Designing a minibinder for a DUF4314 domain-containing protein from Bacillota

Target sequence: MIDEVTAGAKVKLREKISDSVPVGSIATVLYIDDLDNVFIEWVSNGRLTSFSKKNFKSLFDMAG

Starting binder: MSLEEIIALFGKYDSPAAAMLYYIAIKLLKSTDREEKISLAWMIFRILRSKLDEFKELFDAFYEYAKSNFDPELVEDLAKGYFEN

Predicted starting complex, target first:
């Protein structure tokens, strides 16, 4: 369970969010904005996704 | 204004937000996937809105670019933050 979100962290998807992104997928946290949106980059394909901090914490675990 | 010119504008700011905008805009420039382009544009707007007092000129420039490169109705939704991501 993630209790703090920092840029540079590796995280792992804990819950299914789409058919195209398997549970266990690894991402890097790139940026957290002033409205607490968390921007990640999927390691497997370099694509970017963003989440509210609340949703991010519910969907991801620390990978390290 | 072209995306290349907007990228140059992002590069003139010395802040983590501007660095992220620059990175996202480079991905947008290189993307060949329409759905990815829409998602990247959404992210740029989200960051610009988060610091709108600082980034108003950048927001306006990117908004004009987006109106010329995406469906106008889509651009209004992206700019106002009505899309779930």
């Amino acid at each position: 369970m993630i209790d703090e979100v920092t840029a540079g962290a590796k995280v792992k998807l804990r819950e299914k969010i789409s058919d195209s992104v398997p549970v266990g997928s690894i991402a890097t946290v790139l940026y957290i904005d002033d409205l607490d949106n968390v921007f990640i980059e999927w390691v497997s394909n370099g694509r970017l996704t963003s989440f509210s901090k609340k949703n991010f914490k519910s969907l991801f675990d620390m990978a390290g | 204004m072209s995306l290349e010119e907007i990228i140059a504008l992002f590069g003139k700011y010395d802040s983590p937000a501007a660095a992220m905008l620059y990175y996202i805009a480079i991905k947008l420039l290189k993307s060949t996937d329409r759905e990815e382009k829409i998602s990247l544009a959404w992210m740029i707007f989200r960051i610009l809105r988060s610091k709108l007092d600082e980034f108003k000129e950048l927001f306006d420039a990117f908004y004009e670019y987006a109106k010329s490169n995406f469906d106008p109705e889509l651009v209004e939704d992206l700019a106002k933050g009505y899309f779930e991501n």

Every structure and binding effect described here comes from computation, not measurement.

Problem. Is the Y23W candidate predicted to improve on the starting binder?

Solution. Yes, and it becomes the working design. Tyr23, in binder helix 2, lies against target Leu30 and hydrogen-bonds to target Glu41; the larger tryptophan rests on target Leu48 instead. Binder Lys27 loses its polar links, but binder Trp42 and Met43 reach target Ser50, and binder Arg46 reaches target Phe51. The added packing plausibly outweighs the loss.

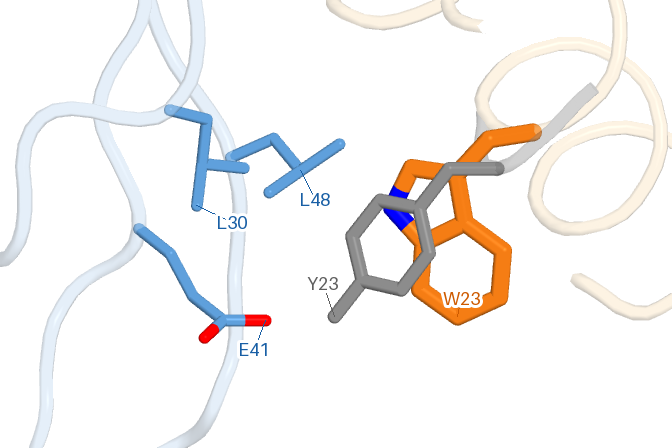
Y23W beside target Leu30, Glu41 and Leu48, with the old side chain gray, the new one orange and target residues blue. Dashes in these pictures mark polar contacts in a single prediction; a bond that most other predictions lack is treated as absent in the text.

Problem. N85Q: predicted gain, loss or wash?

Solution. A large loss. Asn85, the binder's last residue, touches target Phe51 and forms backbone hydrogen bonds with target Ser52 and Asn55. Glutamine trades all this for a bond to the backbone of target Ser50. One extra carbon apparently unseats the tail.

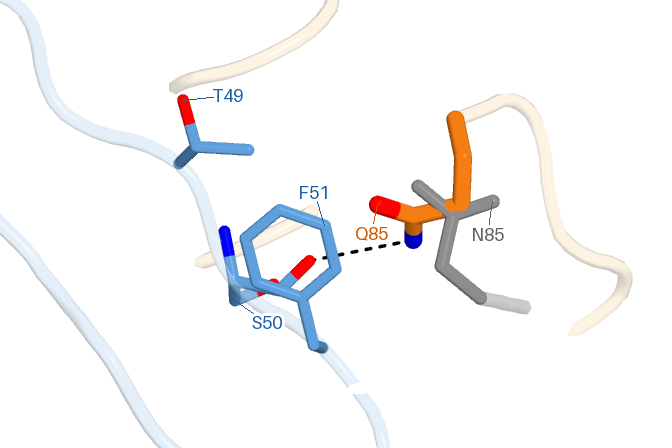
N85Q near target Thr49, Ser50 and Phe51, with the old binder laid onto the new pose.

Problem. Do A17G, M20A and S39L together weaken or strengthen predicted binding?

Solution. They weaken it greatly, leaving no reliable pose. Binder Ala17 and Ser39 only graze the target, whereas Met20 covers target Leu30 and Tyr31. Alanine could leave a hole there, and glycine tends to loosen helices, but the three effects cannot be separated.

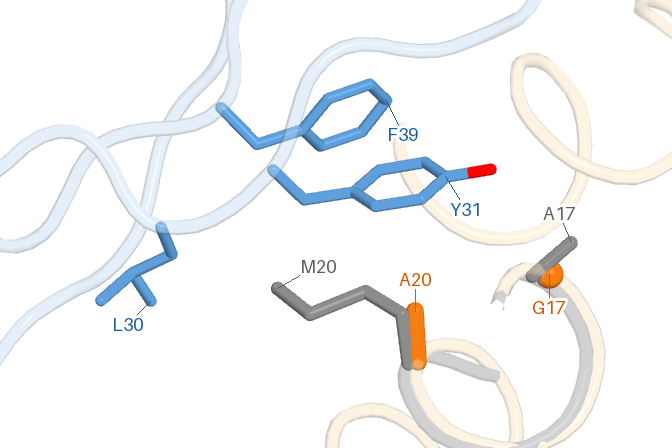
M20A and A17G laid onto the earlier pose, near target Leu30, Tyr31 and Phe39.

Problem. True or false: with K27L, predicted binding falls below that of the working design.

Solution. True, far below, and the complex becomes uncertain. Here Lys27 of binder helix 2 simply leans on target Leu48, which leucine might seem able to do, so the contacts do not explain the drop. Perhaps lysine's reach and charge matter with target Glu41 nearby.

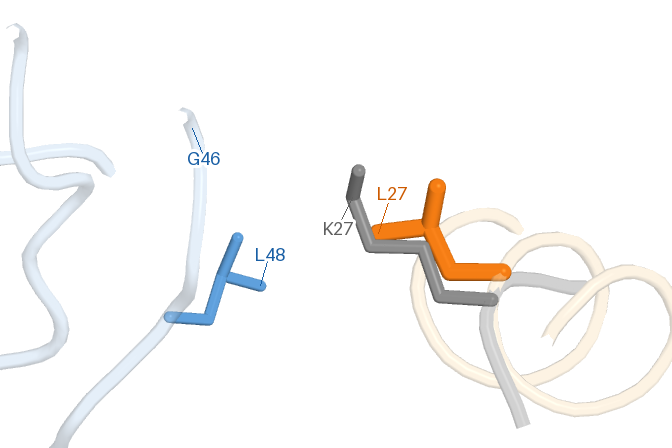
K27L beside target Gly46 and Leu48.

Problem. In which direction does M20V move predicted binding?

Solution. Steeply downward, with no dependable placement on the target. Binder Met20 extends a flexible, nonpolar chain onto target Leu30 and Tyr31. Valine is also nonpolar, but it is short and branches beside the backbone, so it probably cannot fill the same space.

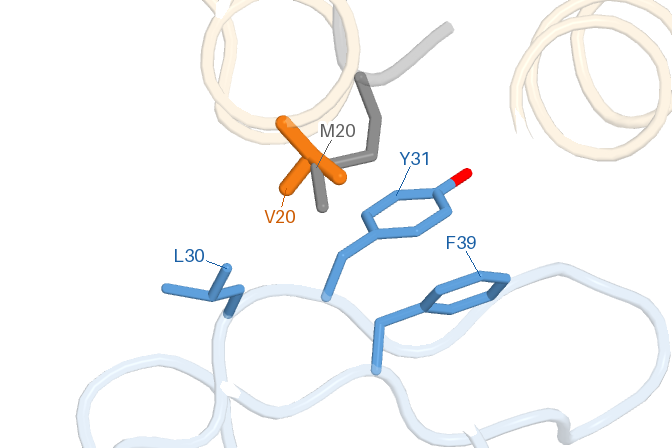
M20V beside target Leu30, Tyr31 and Phe39.

Problem. Should we expect A17Q, R46N and S50E to improve on the working design?

Solution. No, they are a big step backward. Binder position 17 still just brushes target Tyr31. In helix 3, binder Arg46 hydrogen-bonds to target Asn37 and Ser50 and lies across target Phe39 and Phe51; asparagine hardly reaches that surface. Glutamate at binder position 50 gains hydrogen bonds but brings negative charge beside target Asp33 and Asp34, and binder Lys51 loses its salt bridge to the latter. Lost reach and repulsion may both contribute.

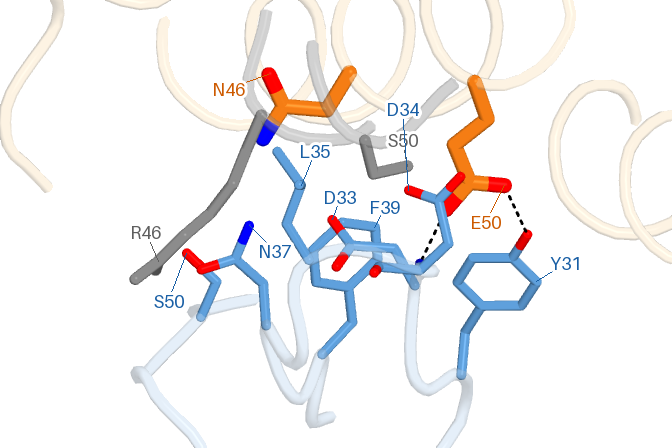
R46N and S50E among target Tyr31, Asp33, Asp34, Leu35, Asn37, Phe39 and Ser50.

Problem. Do E36L, R46M and I47L add up to a predicted gain, loss or wash?

Solution. A heavy loss, with no convincing pose. All three sit in binder helix 3. Leucine cannot replace Glu36's salt bridge to target Arg47, methionine lacks Arg46's hydrogen-bonding tip, and Ile47 changes shape against target Tyr31 and Phe39. Any of these could be responsible.

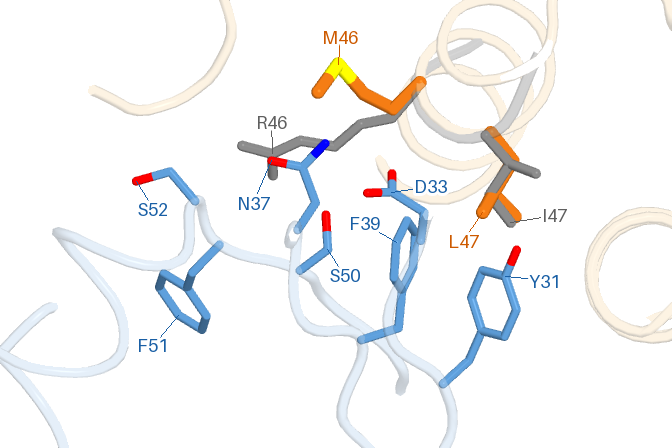
R46M and I47L laid onto the earlier pose, near target Tyr31, Asn37, Phe39 and Ser50.

Problem. Does E36Q strengthen or weaken modelled binding?

Solution. It weakens it sharply, and the binder finds no clear position. Binder Glu36 rests against target Arg47 and pairs with its positive charge. Glutamine has nearly the same shape but is neutral, which suggests that the charge itself matters.

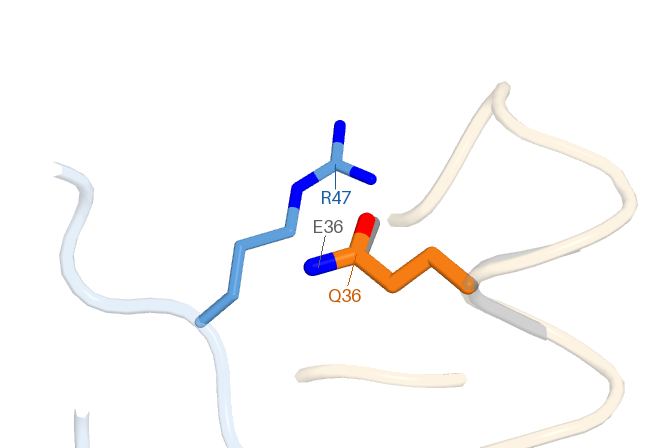
E36Q laid onto the earlier pose, beside target Arg47.

Problem. True or false: I47V with Y82K lowers predicted binding.

Solution. False; it improves, and both edits enter the working design. Binder Val47 keeps isoleucine's contacts with target Tyr31 and Phe39. Binder Ala17 now settles on target Tyr31, binder Met20 reaches target Phe39, and binder Lys27 regains a salt bridge to target Glu41. The smaller valine may allow a closer fit. Binder loop position 82 has no lasting target contact either way, but its edit may still contribute.

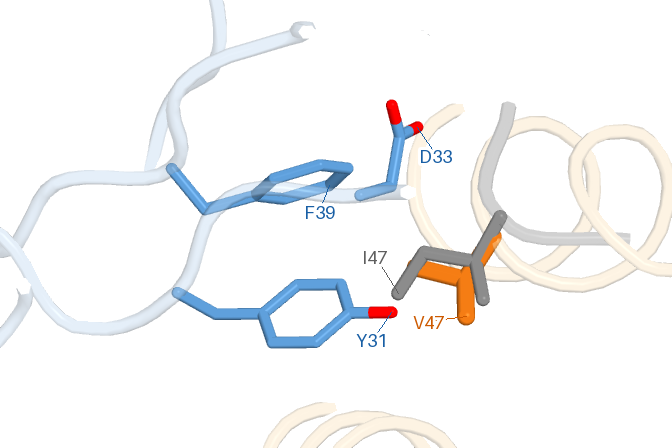
I47V beside target Tyr31, Asp33 and Phe39.

Problem. Which way does predicted binding go with I24T and E36A?

Solution. Far downward, without a trustworthy pose. Ile24, in binder helix 2, meets target Phe39 and Leu48, a greasy surface that should suit the smaller, polar threonine less. Alanine also removes binder Glu36's charge, so threonine's own cost is unknown.

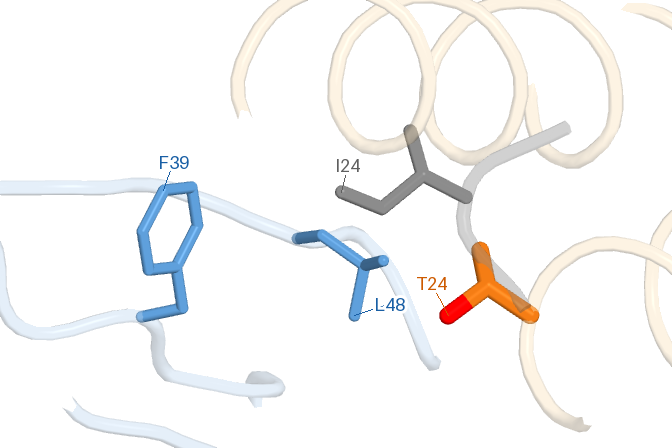
I24T beside target Phe39 and Leu48.

Problem. Is M20I a predicted improvement on the working design?

Solution. No, it is a major setback, and the pose becomes unreliable. Binder Met20 now spans target Leu30, Tyr31 and Phe39. Isoleucine has similar bulk but branches early, as valine does, suggesting that this site needs methionine's length and flexibility.

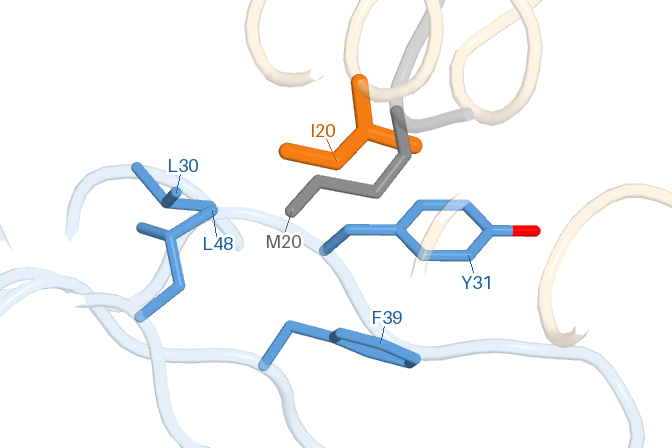
M20I among target Leu30, Tyr31, Phe39 and Leu48.

Problem. K27V, E36R and L40V: a computed gain, loss or wash?

Solution. A severe loss, with no well-defined complex. Valine cannot supply binder Lys27's salt bridge to target Glu41 or its hydrogen bond to the target Gly46 backbone. Binder Arg36 would face the like-charged target Arg47, and shortening binder Leu40 may pull it off target Leu48. Each is a plausible cause.

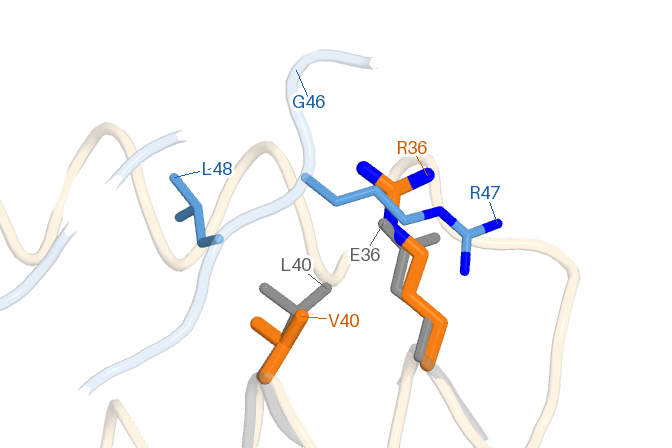
E36R and L40V laid onto the earlier pose, near target Gly46, Arg47 and Leu48.

Problem. Are P16L, M43W and R46I expected to weaken or strengthen binding?

Solution. They weaken it drastically, and no credible pose emerges. Binder Pro16 only skims target Tyr31, but Met43 of helix 3 nestles among target Phe39, Leu48, Thr49 and Ser50, where rigid tryptophan may not fit. Isoleucine also forfeits binder Arg46's hydrogen bonds, so the cause stays open.

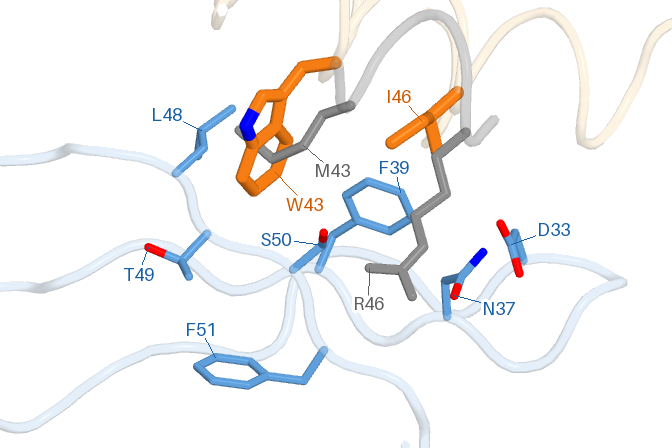
M43W and R46I near target Asn37, Phe39, Leu48, Thr49 and Ser50.

Problem. True or false: with E36R and R46M, the binder is predicted to bind less well.

Solution. True, much less well, and its placement is uncertain. Binder position 36 turns from attracting target Arg47 to presumably repelling it. Methionine might cover target Phe39 as binder Arg46 does, but cannot match its bonds to target Asn37 and Ser50. The charge reversal alone might suffice.

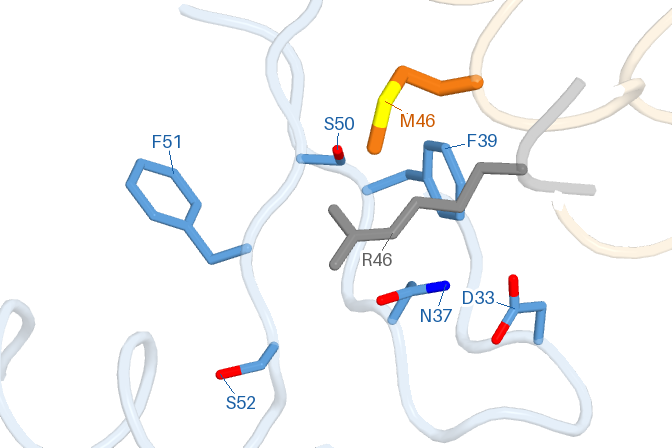
R46M near target Asn37, Phe39 and Ser50.

Problem. What is the direction of the predicted change for K27R, L40K and R46H?

Solution. Sharply downward, with no settled pose. Arginine keeps binder Lys27's charge for target Glu41 but has a bulkier tip. Lysine replaces binder Leu40 with a charge beside the nonpolar target Leu48, and histidine lacks binder Arg46's reach. We cannot tell which matters most.

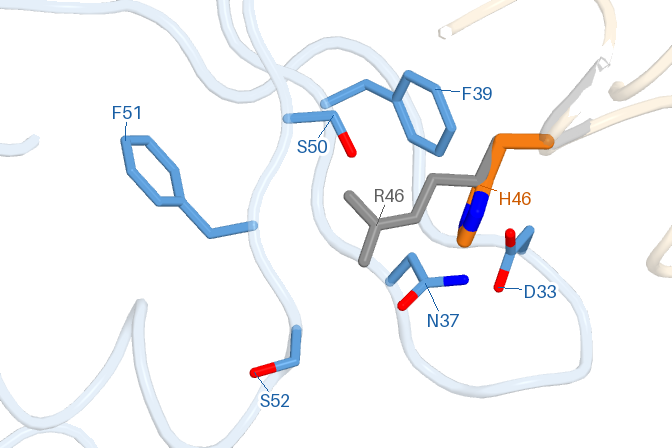
R46H laid onto the earlier pose, near target Asn37, Phe39 and Ser50.

Problem. Is a candidate with E36H, S50A and N85G predicted to beat the working design?

Solution. No, it falls far behind and has no reliable pose. Histidine offers target Arg47 no negative charge. Alanine removes the hydroxyl of binder Ser50, beside target Asp33 and Leu35, and glycine may loosen the tail that binder Asn85 holds against target Ser52. Their shares are unknown.

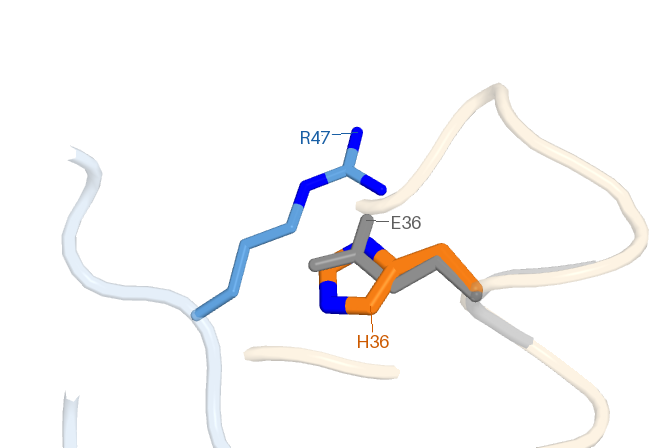
E36H laid onto the earlier pose, beside target Arg47.

Problem. Gain, loss or wash in the predictions for D33L, R46S and K51M?

Solution. A large loss, with the binding position unresolved. Two loop salt bridges become impossible: binder Asp33 to target Arg47, and binder Lys51 to target Asp34. Serine is also probably too short to stand in for binder Arg46. No single edit can be blamed.

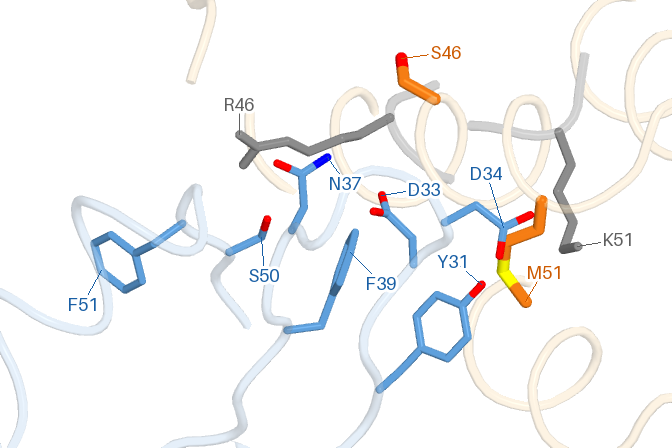
R46S and K51M laid onto the earlier pose, near target Asp34, Asn37, Phe39 and Ser50.

Problem. Do P16K, W23K and A41V weaken or strengthen computed binding?

Solution. They strengthen it, and all three join the working design. Binder Lys16 lies along target Tyr31, which proline scarcely met. Binder Trp23, by now hydrogen-bonded to target Glu41 and resting on target Leu48, gives way to a lysine that touches target Leu30 and forms a salt bridge with that glutamate. Binder position 41 stays out of steady contact. Lysine's greasy stem and charged tip may outweigh lost contacts at binder Ala17 and Arg46, though no edit is tested alone.

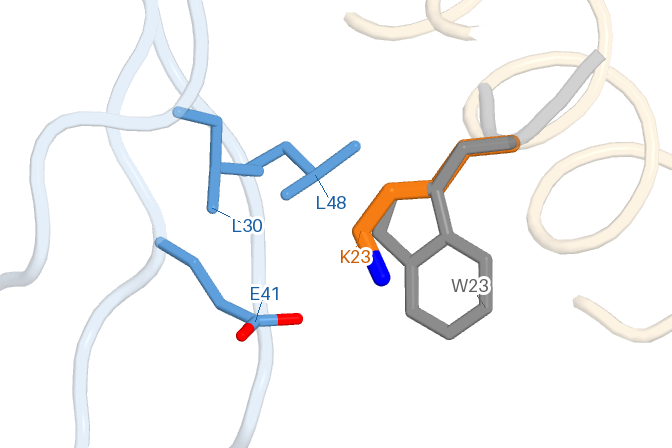
W23K beside target Leu30, Glu41 and Leu48.

Problem. True or false: S50Q leaves predicted binding below that of the working design.

Solution. True, far below. Binder Ser50 tucks against target Asp33 and Leu35. Glutamine hydrogen-bonds to target Asp33 and the target Asp34 backbone, and binder Arg46 gains polar links too. Yet the target Leu35 contact goes, binder Lys16 leaves target Tyr31, and binder Trp42 and Met43 leave target Ser50. The longer side chain seems to buy hydrogen bonds at the expense of fit.

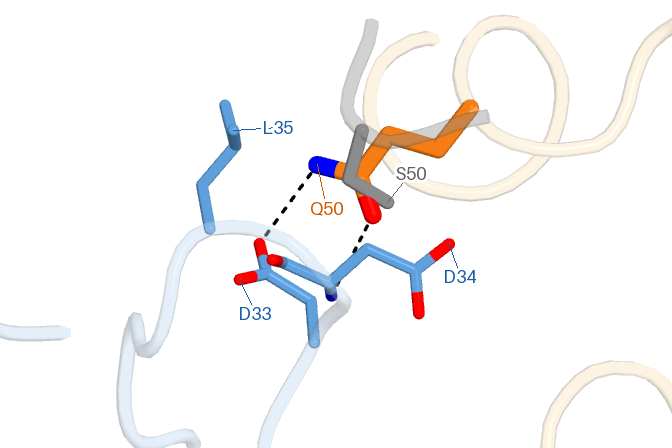
S50Q beside target Asp33, Asp34 and Leu35.

The best design carries P16K, Y23K, A41V, I47V and Y82K. It is predicted to bind far better than the starting binder, with a confidently modelled interface.

Its sequence: MSLEEIIALFGKYDSKAAAMLYKIAIKLLKSTDREEKISLVWMIFRVLRSKLDEFKELFDAFYEYAKSNFDPELVEDLAKGKFEN

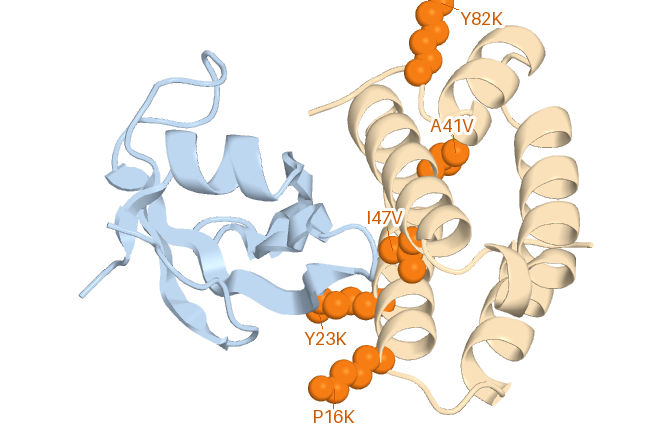
The final complex, with the target pale blue, the binder pale orange and side chains that differ from the start as orange spheres.

What, then, do the predictions favor against this target? At the center, they favor well-fitted nonpolar side chains over target Leu30, Tyr31, Phe39 and Leu48, supplied by binder Met20, Ile24, Leu40, Met43 and Val47. Position 20 prefers long, flexible methionine to branched valine or isoleucine.

Around that patch they favor complementary charges: binder Lys23 and Lys27 for target Glu41, binder Asp33 and Glu36 for target Arg47, and binder Lys51 for target Asp34. Binder Lys16 adds packing on target Tyr31. Single edits support keeping Lys27, the acid at binder position 36, a small serine at binder position 50 and asparagine at the tail. Binder Arg46 also looks worth keeping, although it is only ever replaced alongside other edits.

The predictions discourage removing these charges, placing like charges together, and lengthening binder position 50 or 85, even when a new hydrogen bond results.